# Fitting a minibinder to a DUF1330 protein

The target was a DUF1330 domain-containing protein from Pseudomonadota, possibly a single domain of a longer chain. Its binding site was a mostly helical surface, with a nonpolar centre and charged edges.

Target sequence: MSFVTISTWRMTGETETMVHVTELMRRKYFPGLLALGAKHSMLVDADLDRFAIVTVYPSRKVRDDAIDHISALRGEGAEEFGAEVMDAYAGDMLASSEG

Starting minibinder, 94 residues: HDYEAEVYDIKVGKVKFGLIVISFEGAGDVDSDKFTEFLKENLEEEYPLKAWIQDEDLNVAVGFDGFVSEEKAEEVLEEVVELFEEFLEEEGLN

The predicted pose of the binder on its target:
Amino acid sequence: MSFVTISTWRMTGETETMVHVTELMRRKYFPGLLALGAKHSMLVDADLDRFAIVTVYPSRKVRDDAIDHISALRGEGAEEFGAEVMDAYAGDMLASSEG
Amino acid sequence: HDYEAEVYDIKVGKVKFGLIVISFEGAGDVDSDKFTEFLKENLEEEYPLKAWIQDEDLNVAVGFDGFVSEEKAEEVLEEVVELFEEFLEEEGLN
Repeated sequence: MSFVTISTWRMTGETETMVHVTELMRRKYFPGLLALGAKHSMLVDADLDRFAIVTVYPSRKVRDDAIDHISALRGEGAEEFGAEVMDAYAGDMLASSEG
Repeated sequence: HDYEAEVYDIKVGKVKFGLIVISFEGAGDVDSDKFTEFLKENLEEEYPLKAWIQDEDLNVAVGFDGFVSEEKAEEVLEEVVELFEEFLEEEGLN
């Protein structure tokens, strides 16, 4: 059963932009998450200074086994994005419309 | 195919994570899932890794428990590049 994490973020008022966040995600943080076992990860633009990162793992075990490294990516990401985590959610994917 | 590589050292507290990202330009027709399995079977050491297509490029990420030295990064990069060329030949893509 796939396992999903969702984090929401707020820009902290620096000069960084969503272009910068997108470049970092594509060059560094998507690759990091994929190497750690993620199936898929998405960067979602939200209101003015907010964005979300949604990541799908093959199982809770895959994500939990890598949790220290995933947390390290999140911590470094906060510094490089110029943003802070607002909310974080995680859970089993009970259903998907793909099929 | 030309390629570029980047090395990252990620540290938060006591957690250290090395990451190599390799991008093969114009290799978007490669079956990246098959290449991921090929790399896992043929690299001399086991690594957390994945290959995927982004735009028209084939990307490979290789993870390390701890920081990766420049010497080790070059060794892994050379291995991946050599295996990429072998894979293309086996798949008839060259």

The binder laid four strands across the site, covering target P31, G32 and L34 and a neighbouring patch around target H69, A72 and L73. At the edge, binder E6 and D55 formed salt bridges with target R27 and R26, respectively. Below, residues belong to the binder unless labelled as the target's.

All structures and outcomes here were computed by a structure prediction model rather than measured, and real binding may differ. Each candidate was built from, and compared with, the incumbent, meaning the best design so far.

## W52Y and Q54L

On strand 3, W52 rested against target P31 and L34, and Q54 against target R26. The candidate carrying tyrosine and leucine was expected to be a weaker binder and was set aside. Both replacements kept the same partners. A smaller ring may have covered the patch less fully, but either mutation could have been responsible.

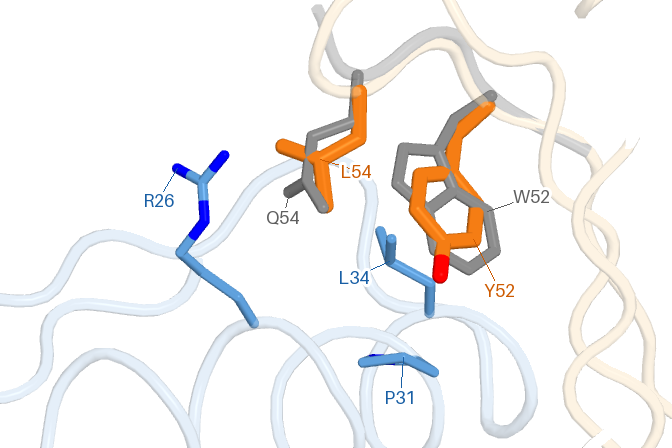
W52Y and Q54L beside target R26, P31 and L34, with old side chains gray, new ones orange and target residues blue. Throughout, dashed lines are the polar contacts of just the one model drawn; the text follows the consensus of the predictions, so the two can differ.

## L19S

L19, on strand 2, lay over target P31 and G32. Serine here gave what was expected to be a much weaker binder, with no reliable placement on the target. A short, polar side chain probably left the nonpolar centre poorly covered.

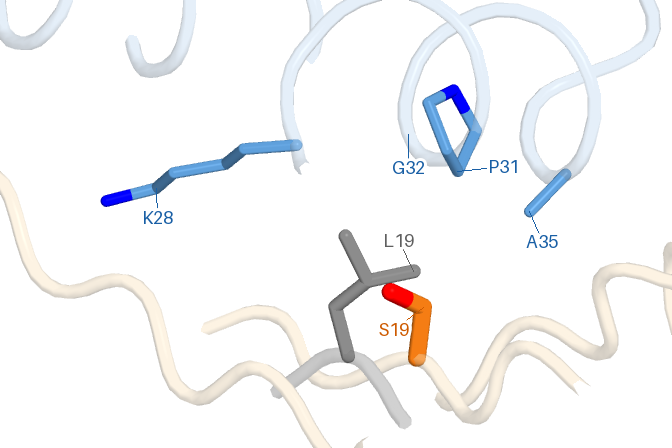
L19S with target K28, P31, G32 and A35.

## P48I

The loop residue P48 only grazed target A35. With isoleucine, the design was expected to be a far weaker binder, although the new side chain reached target A35 and L36. Proline restricts the backbone, and losing that restraint may have outweighed the added contact.

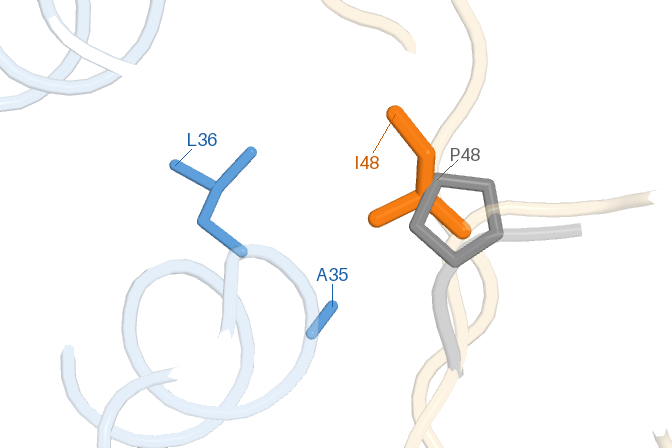
P48I near target A35 and L36.

## I20L and A61V

I20, on strand 2, had no persistent target contact, while A61, on strand 4, touched target P31. This pair of mutations was expected to make a stronger binder, and the candidate became the incumbent.

V61 reached target L34 and A35 as well as P31, while L20 stayed off the interface. Elsewhere, I10 and V12 lost some contacts. Valine plausibly filled spare room at the centre, though neither mutation was tested alone.

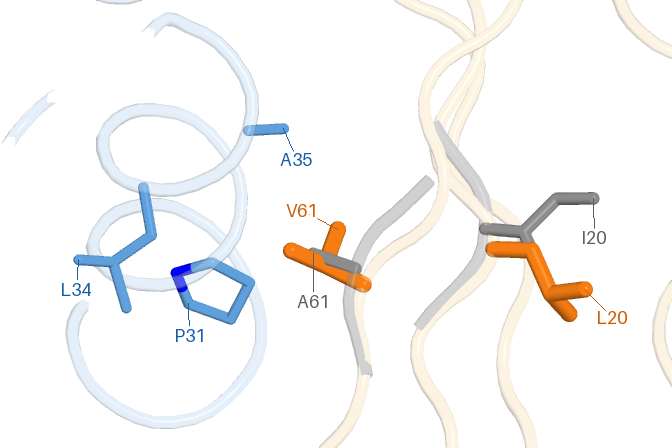
A61V and I20L with target P31, L34 and A35.

## G63V

G63, further along strand 4, made no lasting contact with the target. A much weaker binder was expected from the valine version. V63 met target A35, but K50 lost its hydrogen bond to the backbone of target K39. The added bulk may have nudged the sheet out of position.

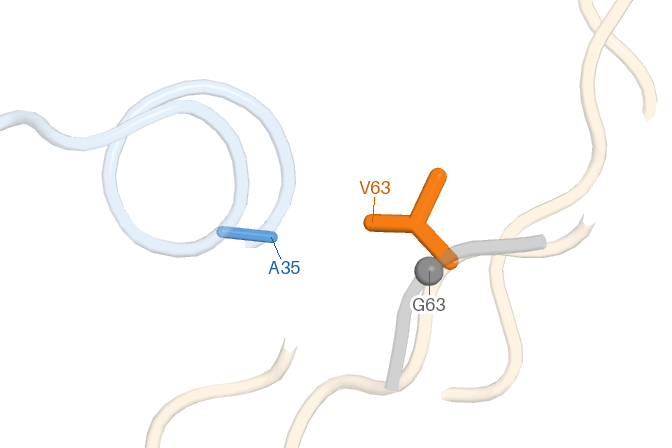
G63V beside target A35.

## F17W and K50L

F17, on strand 2, contacted target H69 and L73. K50, on strand 3, leaned on target L34 and hydrogen-bonded to the backbone of target A38 and K39. The double mutant was expected to be a much weaker binder.

W17 added target G32, A35 and L36 to its contacts, whereas L50 kept only target L34. Leucine's side chain cannot donate hydrogen bonds, and tryptophan may have crowded L19, which lost target G32. Their effects could not be separated.

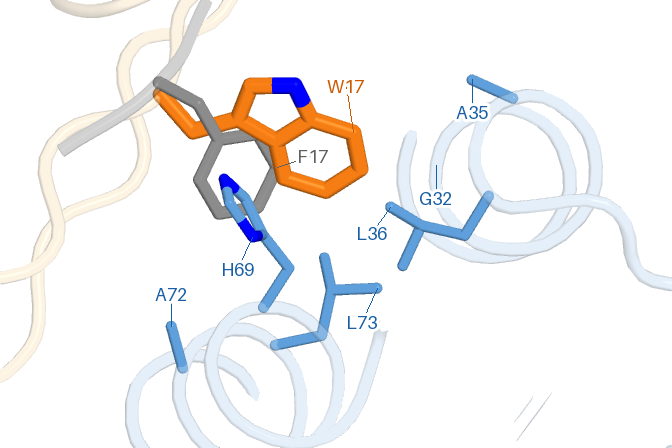
F17W among target G32, A35, L36, H69, A72 and L73.

## E6W and F17S

E6, on strand 1, paired with target R27, and F17 sat against target H69 and L73. Replacing both was expected to yield a far weaker binder, and no dependable bound arrangement emerged. Loss of the aromatic ring, the charge pair or both could explain this.

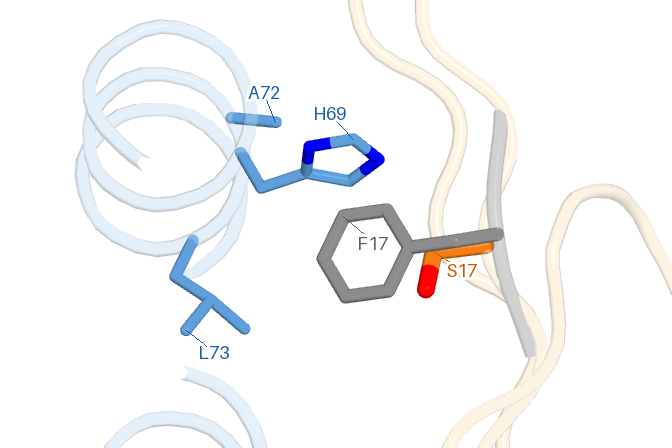
F17S with target H69, A72 and L73.

## K50I and W52L

K50 held the target backbone at A38 and K39, W52 covered target P31, and both touched target L34. This candidate was expected to be a much weaker binder, its position on the target uncertain. Removing a hydrogen-bond donor and a broad ring together probably undermined strand 3's hold.

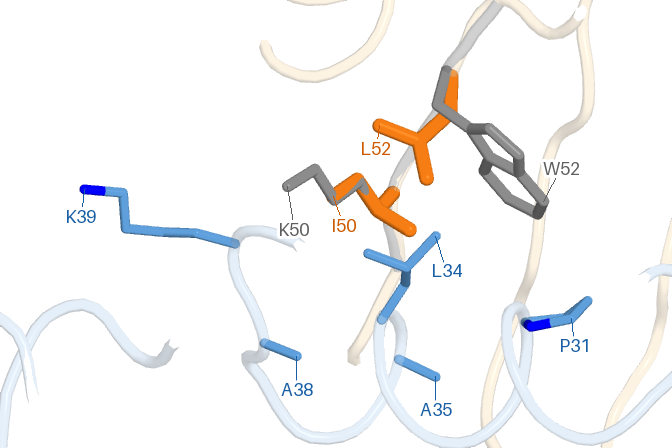
K50I and W52L laid onto the earlier design's pose, with target P31, L34, A35, A38 and K39.

## G18S

G18 lay between F17 and L19 on strand 2, without a stable target contact of its own. The serine candidate was expected to be a stronger binder and took over as incumbent, retaining I20L and A61V.

S18 also stayed clear of the target. I10 regained target K28 and E76, V12 reached target E76, and the E6 salt bridge disappeared. Serine favors strands more than glycine does, so it may have helped indirectly by steadying the sheet.

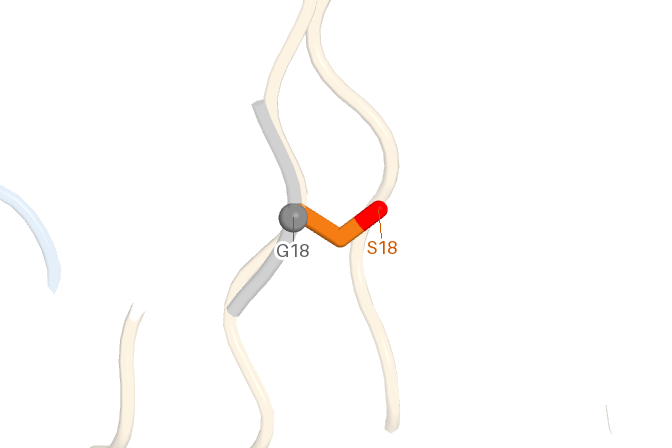
G18S, with no target residue close enough to be drawn.

## D9I and I10M

On strand 1, D9 just brushed target E76, while I10 nestled among target K28, A72, L73 and E76. The result was expected to be a weaker binder. The backbones of K11 and V12 gained hydrogen bonds to target E76, but M10, V12 and V15 all lost target A72. That trade seemed unfavorable, whichever mutation caused it.

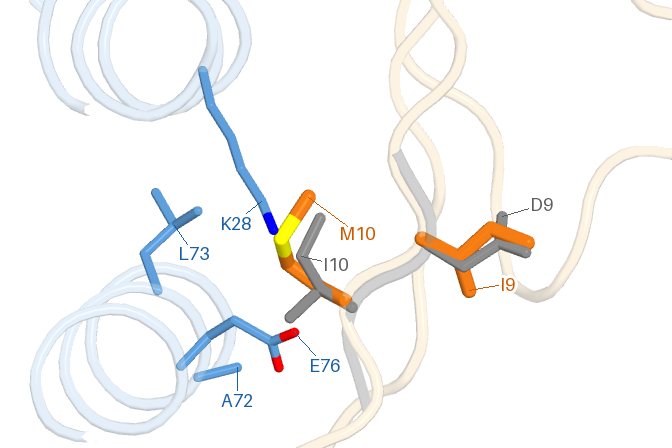
I10M and D9I with target K28, A72, L73 and E76.

## V15S and V21D

Both valines sat on strand 2, V15 against target D68, H69 and A72, and V21 against target P31. Their polar replacements were expected to produce a far weaker binder, which could not be placed with confidence. Lost nonpolar contact and the cost of burying aspartate's charge were both plausible causes.

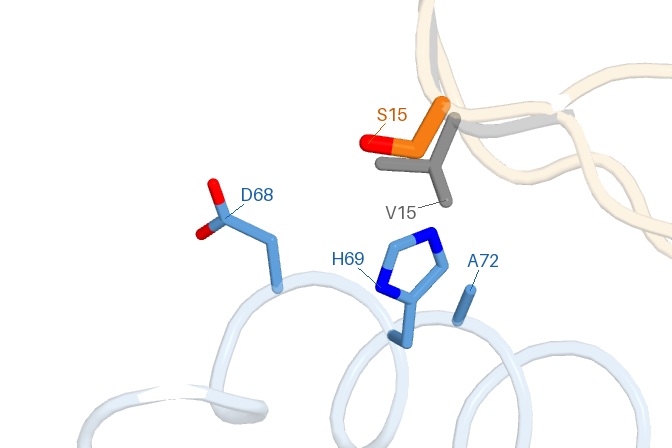
V15S beside target D68, H69 and A72.

## G63V with S18 present

In this incumbent, G63 still had no regular target partner. Valine was again expected to make a much weaker binder. It touched target A35, while K50 lost its bond to target A38, and I10 and V12 lost target E76. Similar outcomes in both backgrounds suggested that there was too little room for valine.

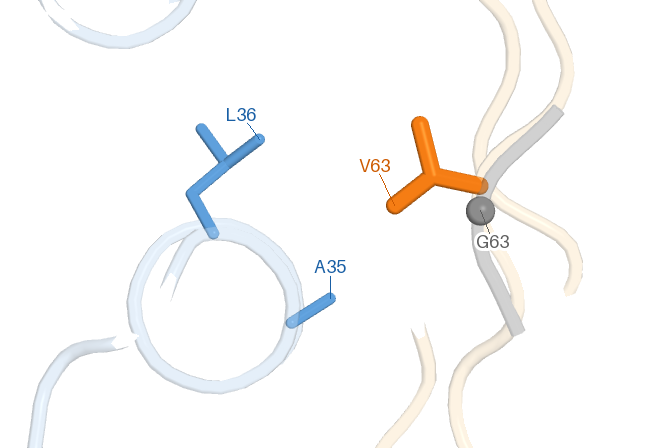
G63V near target A35 and L36.

## I10R

I10 occupied the space between target K28, A72, L73 and E76. The arginine candidate was expected to be a far weaker binder and had no well-defined docking position. A long, charged side chain probably suited this partly nonpolar spot poorly, despite the nearby target glutamate.

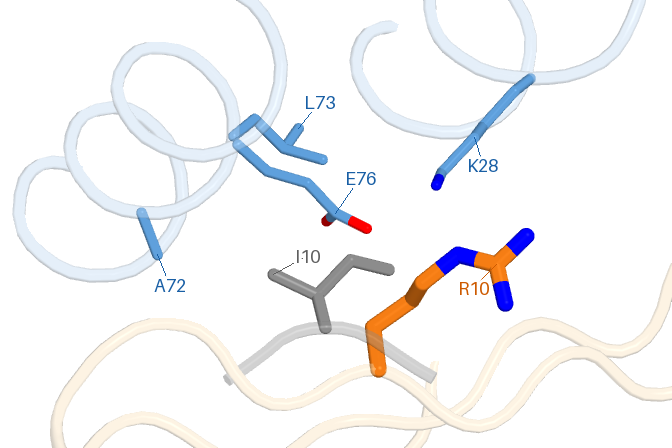
I10R among target K28, A72, L73 and E76.

## V61I

In the incumbent, V61 contacted target P31 and A35. Enlarging it to isoleucine was expected to give a much weaker binder, and no convincing complex was predicted. Isoleucine adds just one carbon, which suggested that valine already filled the available space.

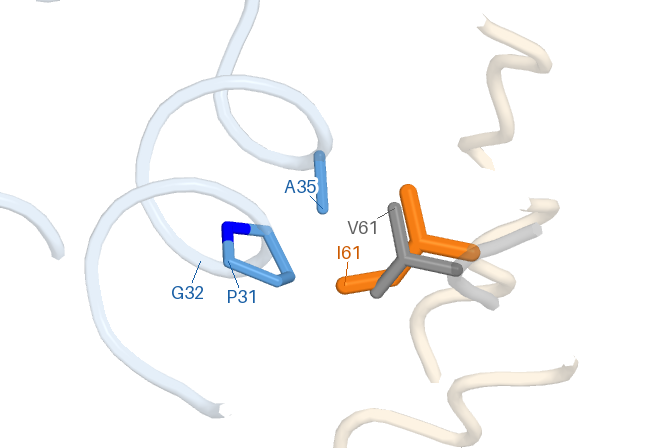
V61I with target P31, G32 and A35.

## V15H and D55E

V15 touched target D68, H69 and A72, while D55 paired with target R26 from a loop. A far weaker binder was expected from this combination. E55 preserved the salt bridge, but H15 retained only target D68. That pointed toward a poor fit for histidine, without ruling out a cost from glutamate.

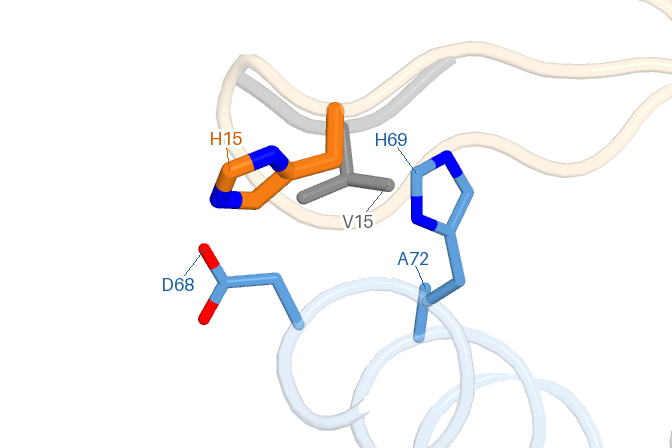
V15H beside target D68, H69 and A72.

## W52F and Q54M

W52 still covered target P31 and L34, with Q54 alongside target R26. The candidate was expected to be a weaker binder, so the incumbent stayed. F52 and M54 kept the same partners, leaving the contacts uninformative. As with tyrosine, a smaller ring may have mattered, but position 54 changed both times.

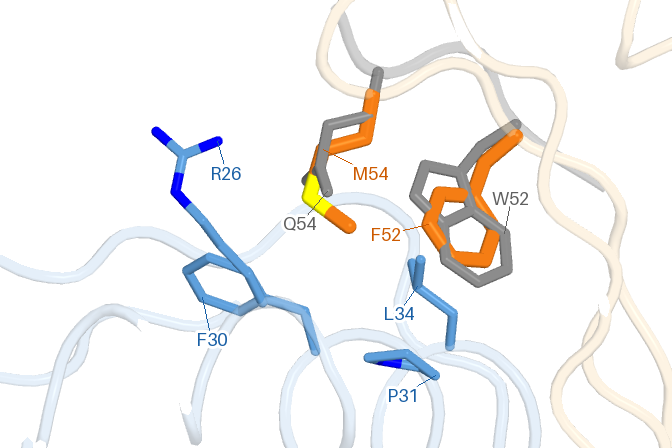
W52F and Q54M with target R26, F30, P31 and L34.

## The best design

The best design carried G18S, I20L and A61V. It was expected to be a much stronger binder than the start, and its interface was predicted with confidence.

Its sequence: HDYEAEVYDIKVGKVKFSLLVISFEGAGDVDSDKFTEFLKENLEEEYPLKAWIQDEDLNVVVGFDGFVSEEKAEEVLEEVVELFEEFLEEEGLN

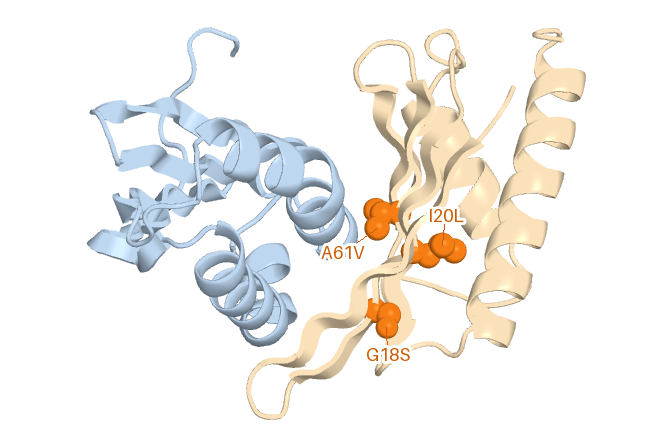
The whole complex, with the target pale blue, the binder pale orange and side chains that differ from the start as orange spheres.

## What this target wants from a binder

The predictions favored a closely fitted nonpolar sheet. L19, V21, W52 and V61 covered the target patch from P31 to A35, while I10, V12, V15 and F17 covered the helix around target A72. At the edges, K50 bonded to the target backbone and D55 paired with target R26. Off the interface, serine was preferred to glycine at position 18.

The predictions disfavored serine at 19, arginine at 10, isoleucine in place of P48 or V61, and valine in place of G63. Paired mutations suggested, less directly, keeping V15, F17, V21, K50, W52 and Q54. Touching more of the target was not enough: the favored designs matched side-chain size to the available room while preserving K50's hydrogen bonds.